Client: What is this target, and where on it does the binder sit?

Consultant: It is a Dabb family protein from an Acidimicrobiia bacterium, and the sequence may be one domain of it. The site is mostly helical, running from the target's Y66 to P85, with strand residues such as H4 and R90 alongside. The target's F80 offers a greasy surface, ringed by charge: K76, R77, R84 and R90 are basic, D81 acidic. Every structure and binding effect we discuss is computed, read from a structure prediction model's view of the interface; none is measured.

Client: These are the sequences I have.
Target: MIRHVVMFKFRDDADEAQRQAVHDAVATMPEATGVTEAYAIGPDLGLAEGNFDFAVVGDFADQEAYLTYRDHPEHKRIVFDIIRPAITDRAAIQFEIP
Starting binder, an 80-residue minibinder: GHYAEIFERYLDRILSNPELSEDEVFALAAEAQREAREELARRAPSMSPEEAAREDEEIIEERSRMLDPIARRLGIPLDV

Structure prediction before any mutation:
Amino acid sequence: MIRHVVMFKFRDDADEAQRQAVHDAVATMPEATGVTEAYAIGPDLGLAEGNFDFAVVGDFADQEAYLTYRDHPEHKRIVFDIIRPAITDRAAIQFEIP
Amino acid sequence: GHYAEIFERYLDRILSNPELSEDEVFALAAEAQREAREELARRAPSMSPEEAAREDEEIIEERSRMLDPIARRLGIPLDV
């Protein structure tokens, strides 16, 4: 199984409506793509300084499922039209889990 | 296909103009999709609903295909 982990920081001028629009768009990915196993997303809790602002954790049966998610037209749409204009930084990793 | 030519024209403008800002690049990409959907709207009355749906899926696929070279040019990762 593949675990995909992404974190990003919102732009300083991204208001609550724009942040909610990003959250809502990412939340559509399990149903729209049909290739996720576990999928958990949400804003940072503010428990430490220097944290990223938002996280996406997704599990996929194999590499083919992950690539189907990544390359999915709806995923590309939300990345380029909704997420990209709202963020300044991102970090991502994909790693194998049992 | 007809929609492919629309997207190719806009992609050629984007790739031929390295001075365009990221916002300007994505504004042109949005114009490509709008032009393609306007063309579908003009043709849709002469189509079955099933034909119109297939052409809308083609437009979605062409938009998605256009974004790959844009992402490479701008250094935008797809794994978000």
């Amino acid at each position: 199984m593949i675990r995909h982990v992404v974190m990003f920081k919102f732009r300083d001028d991204a208001d609550e409506a724009q942040r909610q629009a990003v959250h809502d768009a990412v939340a559509t990915m399990p149903e729209a793509t049909g290739v996720t196993e576990a999928y958990a997303i949400g804003p940072d809790l503010g428990l430490a300084e220097g944290n990223f602002d938002f996280a996406v954790v997704g599990d996929f049966a194999d590499q083919e499922a992950y690539l189907t998610y990544r390359d999915h037209p709806e995923h590309k749409r939300i990345v380029f039209d909704i997420i990209r204009p709202a963020i300044t930084d991102r970090a991502a990793i994909q790693f194998e889990i049992p | 296909g007809h929609y492919a030519e629309i997207f190719e024209r806009y992609l050629d403008r984007i790739l031929s103009n390295p001075e365009l800002s990221e916002d300007e690049v994505f504004a042109l990409a949005a114009e490509a999709q709008r032009e393609a959907r306007e063309e579908l709207a003009r043709r849709a009355p002469s189509m079955s609903p099933e034909e119109a749906a297939r052409e809308d899926e083609e437009i979605i696929e062409e938009r998605s295909r256009m974004l790959d070279p844009i992402a490479r040019r701008l250094g935008i990762p797809l794994d978000v």
The binder meets the target through helix 2, helix 3 and its C-terminal loop. My first mutant is E22D/I76L/P77F. In the reference, E22 on helix 2 forms a salt bridge with the target's R84, while the loop's I76 lies against F80 and P77 against R90. Is E22D/I76L/P77F likely to be harmful to binding?

Consultant: Yes, likely harmful: binding is predicted to be worse, so the reference stays. The model gives no dependable placement for the new side chains, so their contacts can't explain the loss. Nor can we say which of the three mutations is to blame.

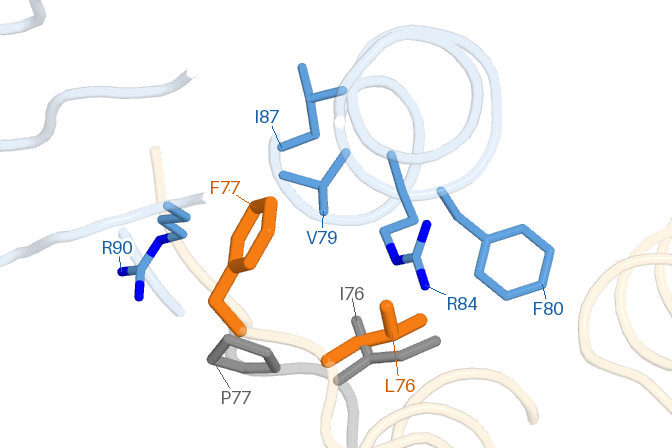
Close-up of P77F and I76L, with the old side chains gray, the new ones orange and the target's V79, F80, R84, I87 and R90 blue. Only one of the repeated predictions is pictured each time, with dashes for its possible hydrogen bonds; the description keeps to bonds found in a majority of the models.

Client: Next is F26Y/R63Y/S64A. F26 on helix 2 touches the target's F80 and R84. On helix 3, R63 pairs with D81 by charge, and S64 touches P73 and hydrogen-bonds to K76. Would this mutant be preferred over the reference for engaging the target?

Consultant: Yes, it is predicted to bind better, and it becomes the reference. Y26 keeps F80 and now meets P85. Y63 lies against the target's R77 and D81 and hydrogen-bonds to D81, and A64 keeps only P73. The E22 salt bridge to R84 disappears, while Q33 gains a hydrogen bond to D81. A tyrosine can offer both an aromatic face and a polar group, which may suit this mixed surface, but the three mutations can't be separated here.

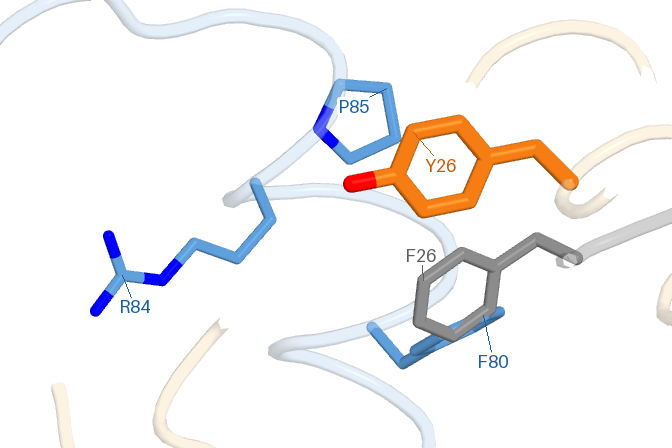
Close-up of F26Y, with the target's F80, R84 and P85.

Client: On that new reference I try Y26W/D68E/V80I. Y26 touches the target's F80 and P85, and D68 on helix 3 forms a salt bridge with K76. V80, at the C-terminus, sits against F8, V79 and I83, and its backbone hydrogen-bonds to H75. Is binding to the target worse or better with these changes?

Consultant: Worse, and by a large margin in the prediction; the reference is kept. None of the new side chains is placed reliably. All three mutations add size at positions already in contact, so crowding is a possible cause, but no single one can be blamed.

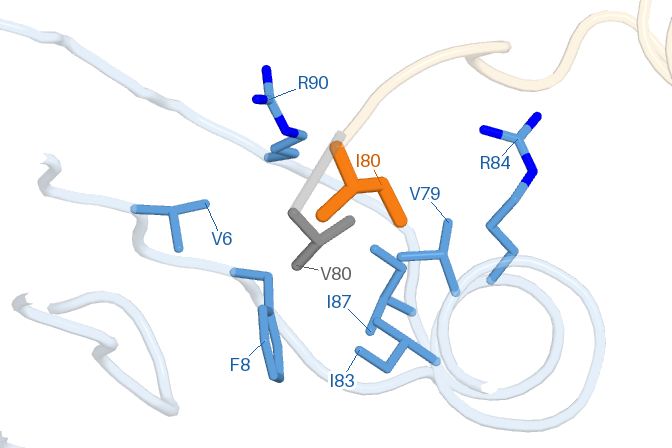
Close-up of V80I, with the target's V6, F8, V79, I83, R84, I87 and R90.

Client: Now a single mutation, Y63F. Y63 touches the target's R77 and D81 and hydrogen-bonds to D81. I'm curious whether Y63F is expected to leave the target bound more firmly than the reference does.

Consultant: No, far less firmly, by the prediction, so Y63 stays. F63 has no trustworthy placement, but the mutation itself is simple: the ring remains and the hydroxyl goes. The likely reason is that phenylalanine can't make the hydrogen bond to D81.

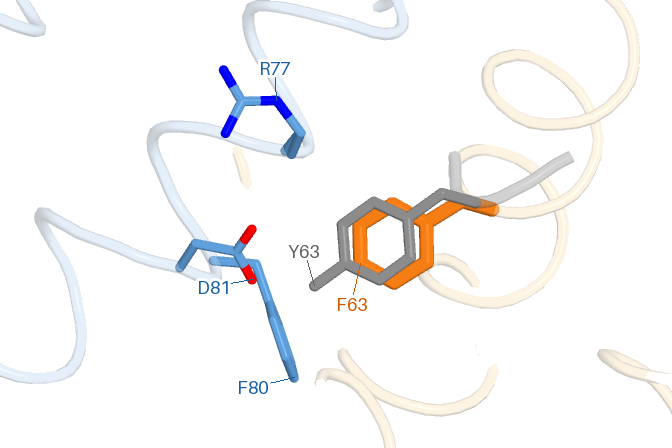
Close-up of Y63F, with the target's R77, F80 and D81.

Client: One turn along helix 3 is A64, which touches only the target's P73. Is A64V likely to be harmful to binding?

Consultant: Yes, likely harmful: the mutant is predicted to be worse, and A64 remains. Yet V64 reaches both P73 and K76, and elsewhere D23 gains a salt bridge to the target's R11. The contacts don't explain the loss; the extra bulk may simply fit poorly.

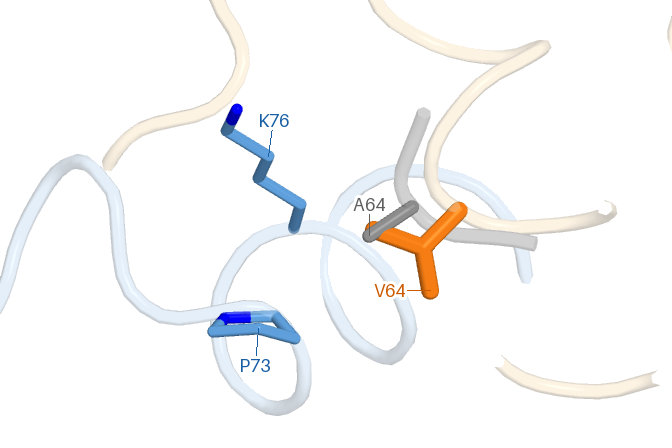
Close-up of A64V, with the target's P73 and K76.

Client: Then L67I, also on helix 3, where L67 lies against the target's F80. Would the L67I mutant be preferred over the reference?

Consultant: No; neither is predicted to bind better, and the reference is unchanged. I67 still covers F80 and also touches K76. The two side chains are equally greasy and alike in size, which probably explains the tie.

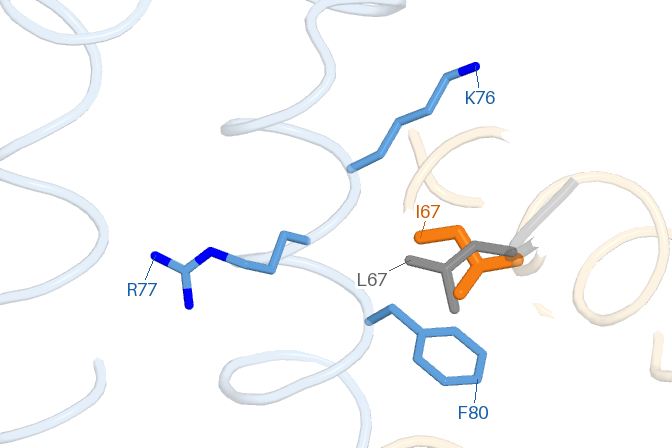
Close-up of L67I, with the target's K76, R77 and F80.

Client: I60G/Y63S/L78F is a harder test. I60 touches the target's E74, and Y63 holds R77 and D81. The loop's L78 covers K76 and F80, with a backbone hydrogen bond to H75. Is predicted binding worse or better?

Consultant: Much worse, so the reference holds. The model has no settled position for the new residues. Losing the tyrosine at 63 is a likely contributor, given the Y63F result, but the shares of I60G and L78F remain unknown.

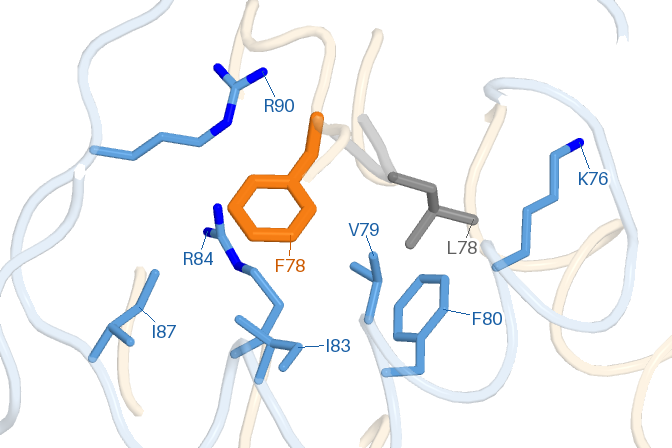
Close-up of L78F, with the target's K76, V79, F80, I83, R84, I87 and R90.

Client: Back to the loop, with P77L alone. P77 makes a backbone hydrogen bond to the target's R84. Would you expect P77L to leave the target bound more firmly than the reference does?

Consultant: Yes, more firmly, according to the prediction, and L77 is carried forward. The backbone hydrogen bond to R84 survives. The neighbors gain a little: L78 now touches V79, and D79 touches H75. Swapping a rigid proline for a flexible residue may let the loop settle better.

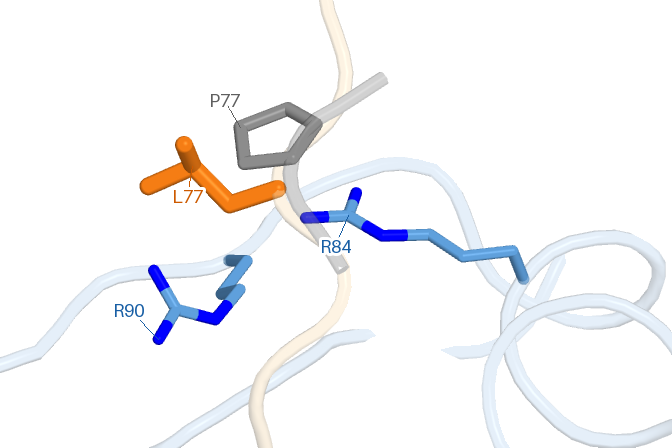
Close-up of P77L, with the target's R84 and R90.

Client: The same position again, with L77V. L77 has only that backbone hydrogen bond to the target's R84. Is L77V likely to be harmful?

Consultant: No, likely beneficial: it is predicted to bind better, and V77 joins the reference. V77 lies against the target's R90, and D79 gains a hydrogen bond to H75. In exchange, the backbone hydrogen bonds from 77 to R84 and from L78 to H75 are lost. A smaller greasy side chain seems to suit this spot, though the contacts are a trade.

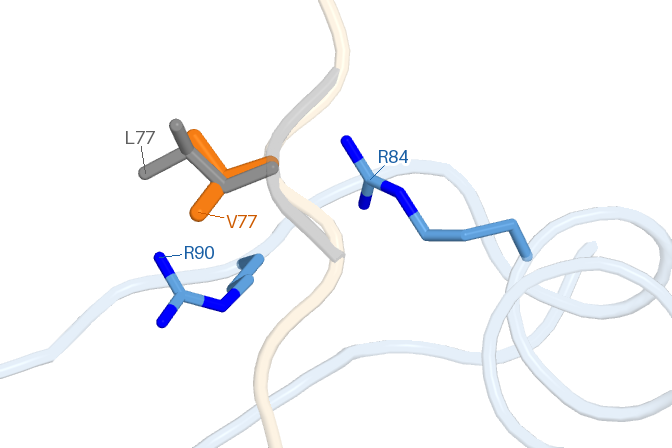
Close-up of L77V, with the target's R84 and R90.

Client: On helix 2, Q33 hydrogen-bonds to the target's D81. Would the Q33H mutant be preferred over the reference?

Consultant: No; the two are predicted to bind about equally, so Q33 stays. H33 loses the bond to D81 and has only a marginal contact with R77, while A64 picks up K76. The Q33 hydrogen bond is probably worth little.

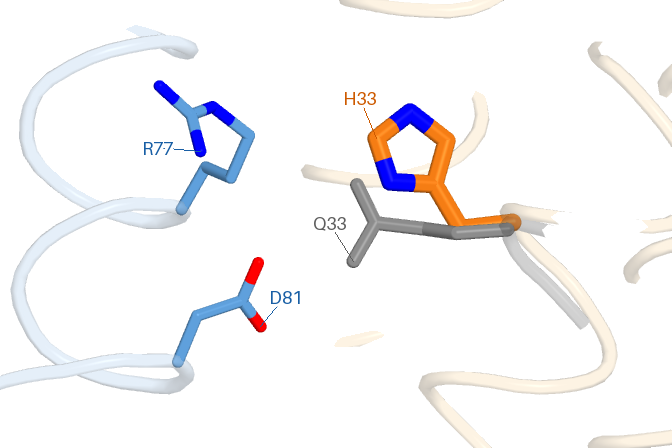
Close-up of Q33H, with the target's R77 and D81.

Client: Q33V/I60L/V77L combines three positions. Q33 bonds to the target's D81, I60 touches P73 and E74, and V77 touches R90. Is predicted binding worse or better?

Consultant: Neither; it is about unchanged, and the reference stands. V33 makes no lasting contact. L60 keeps P73 and E74 and adds R77, while L77 swaps R90 for a backbone hydrogen bond to R84. Gains and losses may cancel, but the trio can't show that.

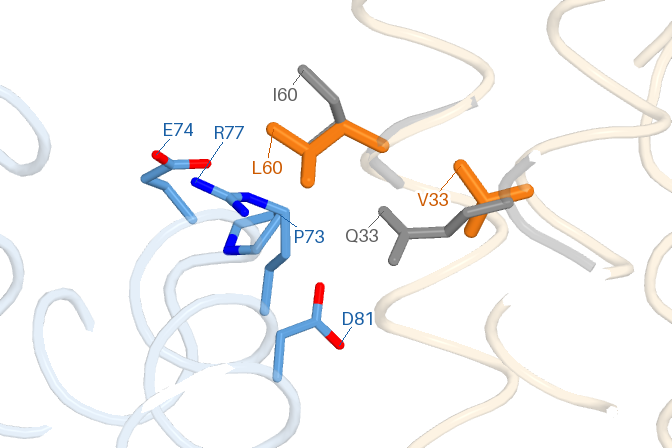
Close-up of I60L and Q33V, with the target's P73, E74, R77 and D81.

Client: H2P is at the far end, on helix 1, where H2 has no steady contact with the target. I'm curious whether it is expected to bind more firmly than the reference.

Consultant: No, just as firmly, in the prediction, and H2 is kept. P2 doesn't touch the target either, which likely explains the lack of effect.

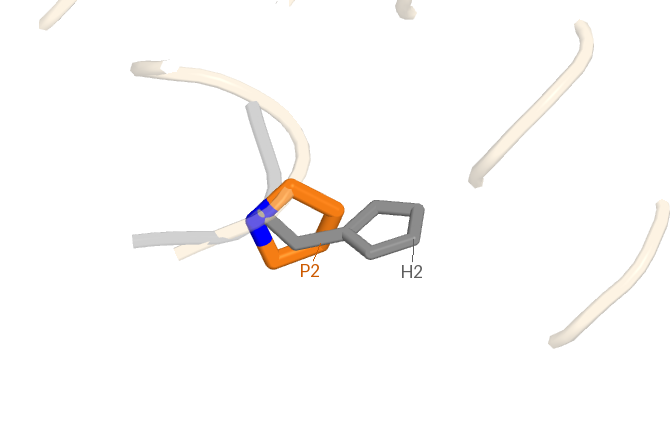
Close-up of H2P, where no target residue is close enough to be drawn.

Client: N17D/V25I/I60L is next. N17, in a loop, and V25, on helix 2, have no steady target contact; I60 touches the target's P73 and E74. Is this mutant likely to be harmful to binding?

Consultant: No, likely beneficial: it is predicted to bind better, and all three mutations are carried forward. D17 and I25 still don't touch the target. L60 adds R77 to its contacts, A64 reaches K76 and L74 reaches F80. I60L is the only one of the three at the interface, but it also came with a neutral trio, so the credit stays shared.

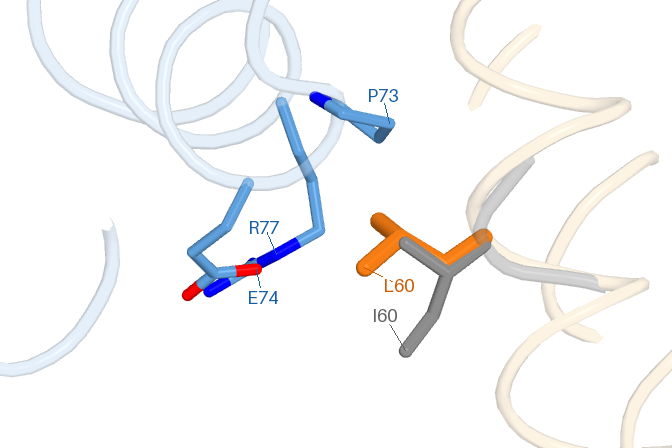
Close-up of I60L, with the target's P73, E74 and R77.

Client: D79, in the loop, pairs with the target's R90 by charge and through its backbone. It also hydrogen-bonds to Y66 and touches R70 and H75. Would D79E be preferred over the reference?

Consultant: No; neither is predicted to bind better, so D79 remains. E79 keeps all of those contacts and adds H4. Both side chains are acidic, so the pairing with R90 survives, which fits the tie.

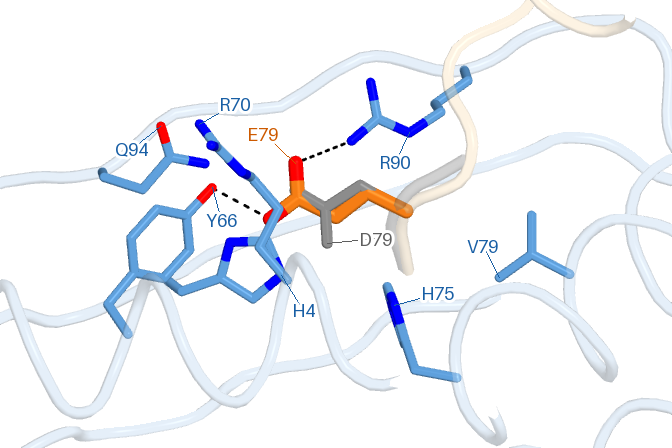
Close-up of D79E, with the target's H4, Y66, R70, H75, V79, R90 and Q94.

Client: Y26G/Q33R/V77Q removes a lot. Y26 covers the target's F80 and P85, Q33 bonds to D81, and V77 touches R90 and has a backbone hydrogen bond to R84. Is predicted binding worse or better?

Consultant: Neither; it comes out about the same, and the reference is retained. G26 has only a faint contact with F80 and R84, R33 sits near the like-charged R77, and Q77 keeps R90. E22 recovers its salt bridge with R84, which may offset some of the loss.

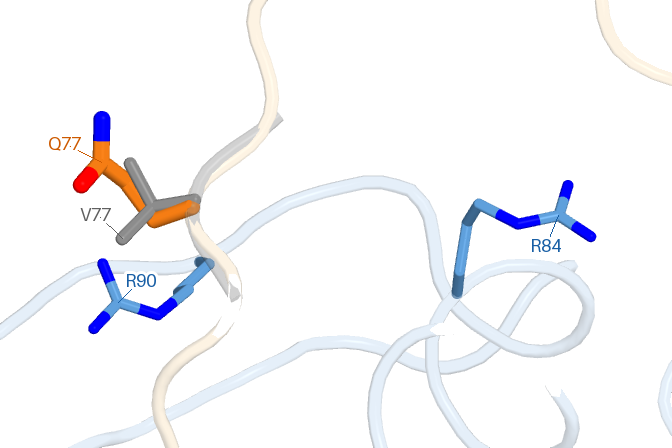
Close-up of V77Q, with the target's R84 and R90.

Client: And L67F, at the position facing the target's F80? Is it expected to leave the target bound more firmly than the reference does?

Consultant: No, far less firmly, by the prediction, and L67 stays. F67 touches K76, R77 and F80, more than leucine does. However, Q33 loses D81, and L60 loses P73 and E74. The larger ring probably disturbs the fit around it.

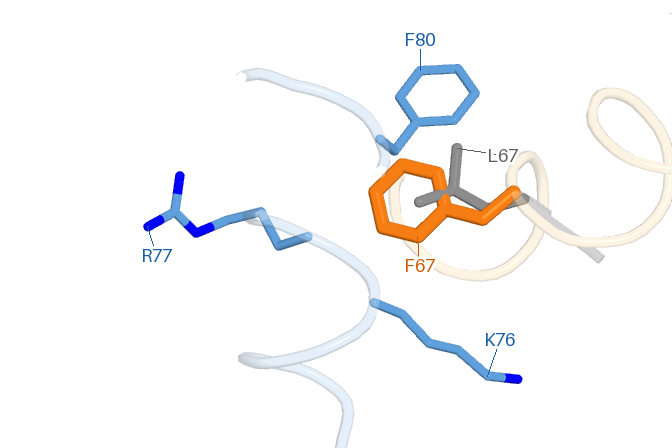
Close-up of L67F, with the target's K76, R77 and F80.

Client: Which design is best overall?

Consultant: The reference as it stands, carrying N17D/V25I/F26Y/I60L/R63Y/S64A/P77V relative to the start. It is predicted to bind far better than the starting design.
Best design: GHYAEIFERYLDRILSDPELSEDEIYALAAEAQREAREELARRAPSMSPEEAAREDEEILEEYARMLDPIARRLGIVLDV

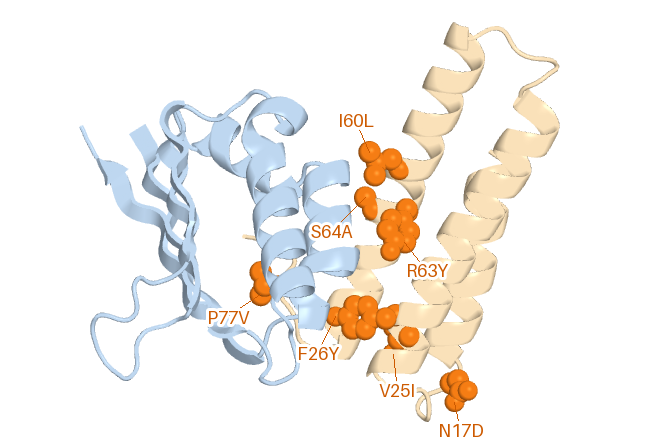
The whole final complex, with the target pale blue, the binder pale orange and the side chains that differ from the start shown as orange spheres.

Client: So what does this target want from a binder?

Consultant: The predictions favor a greasy helix 3 with one well-placed polar group. The clearest need is tyrosine at 63, touching the target's R77 and D81; removing its hydroxyl alone is predicted to be very costly. At 67, facing F80, leucine or isoleucine serves, but phenylalanine is too much. At 64, small alanine is favored over valine. At 60, leucine or isoleucine can cover P73 and E74; glycine appears only in a failed trio.

In the loop, position 77 favors valine over leucine and leucine over proline when each is changed alone, though leucine and glutamine also appear in neutral trios. Position 79 wants an acid, aspartate or glutamate, for R90. D68 pairs with K76, and I76, L78 and V80 give greasy contact; changes there were tried only within losing groups, so keeping them is the cautious choice.

Helix 2 looks more forgiving. Position 33 tolerates several side chains, and the value of the aromatic at 26 is unsettled, since glycine there appears in a neutral trio. Above all, avoid adding bulk to close-fitting positions on the strength of extra contacts: A64V and L67F both gain contacts and are still predicted to bind worse.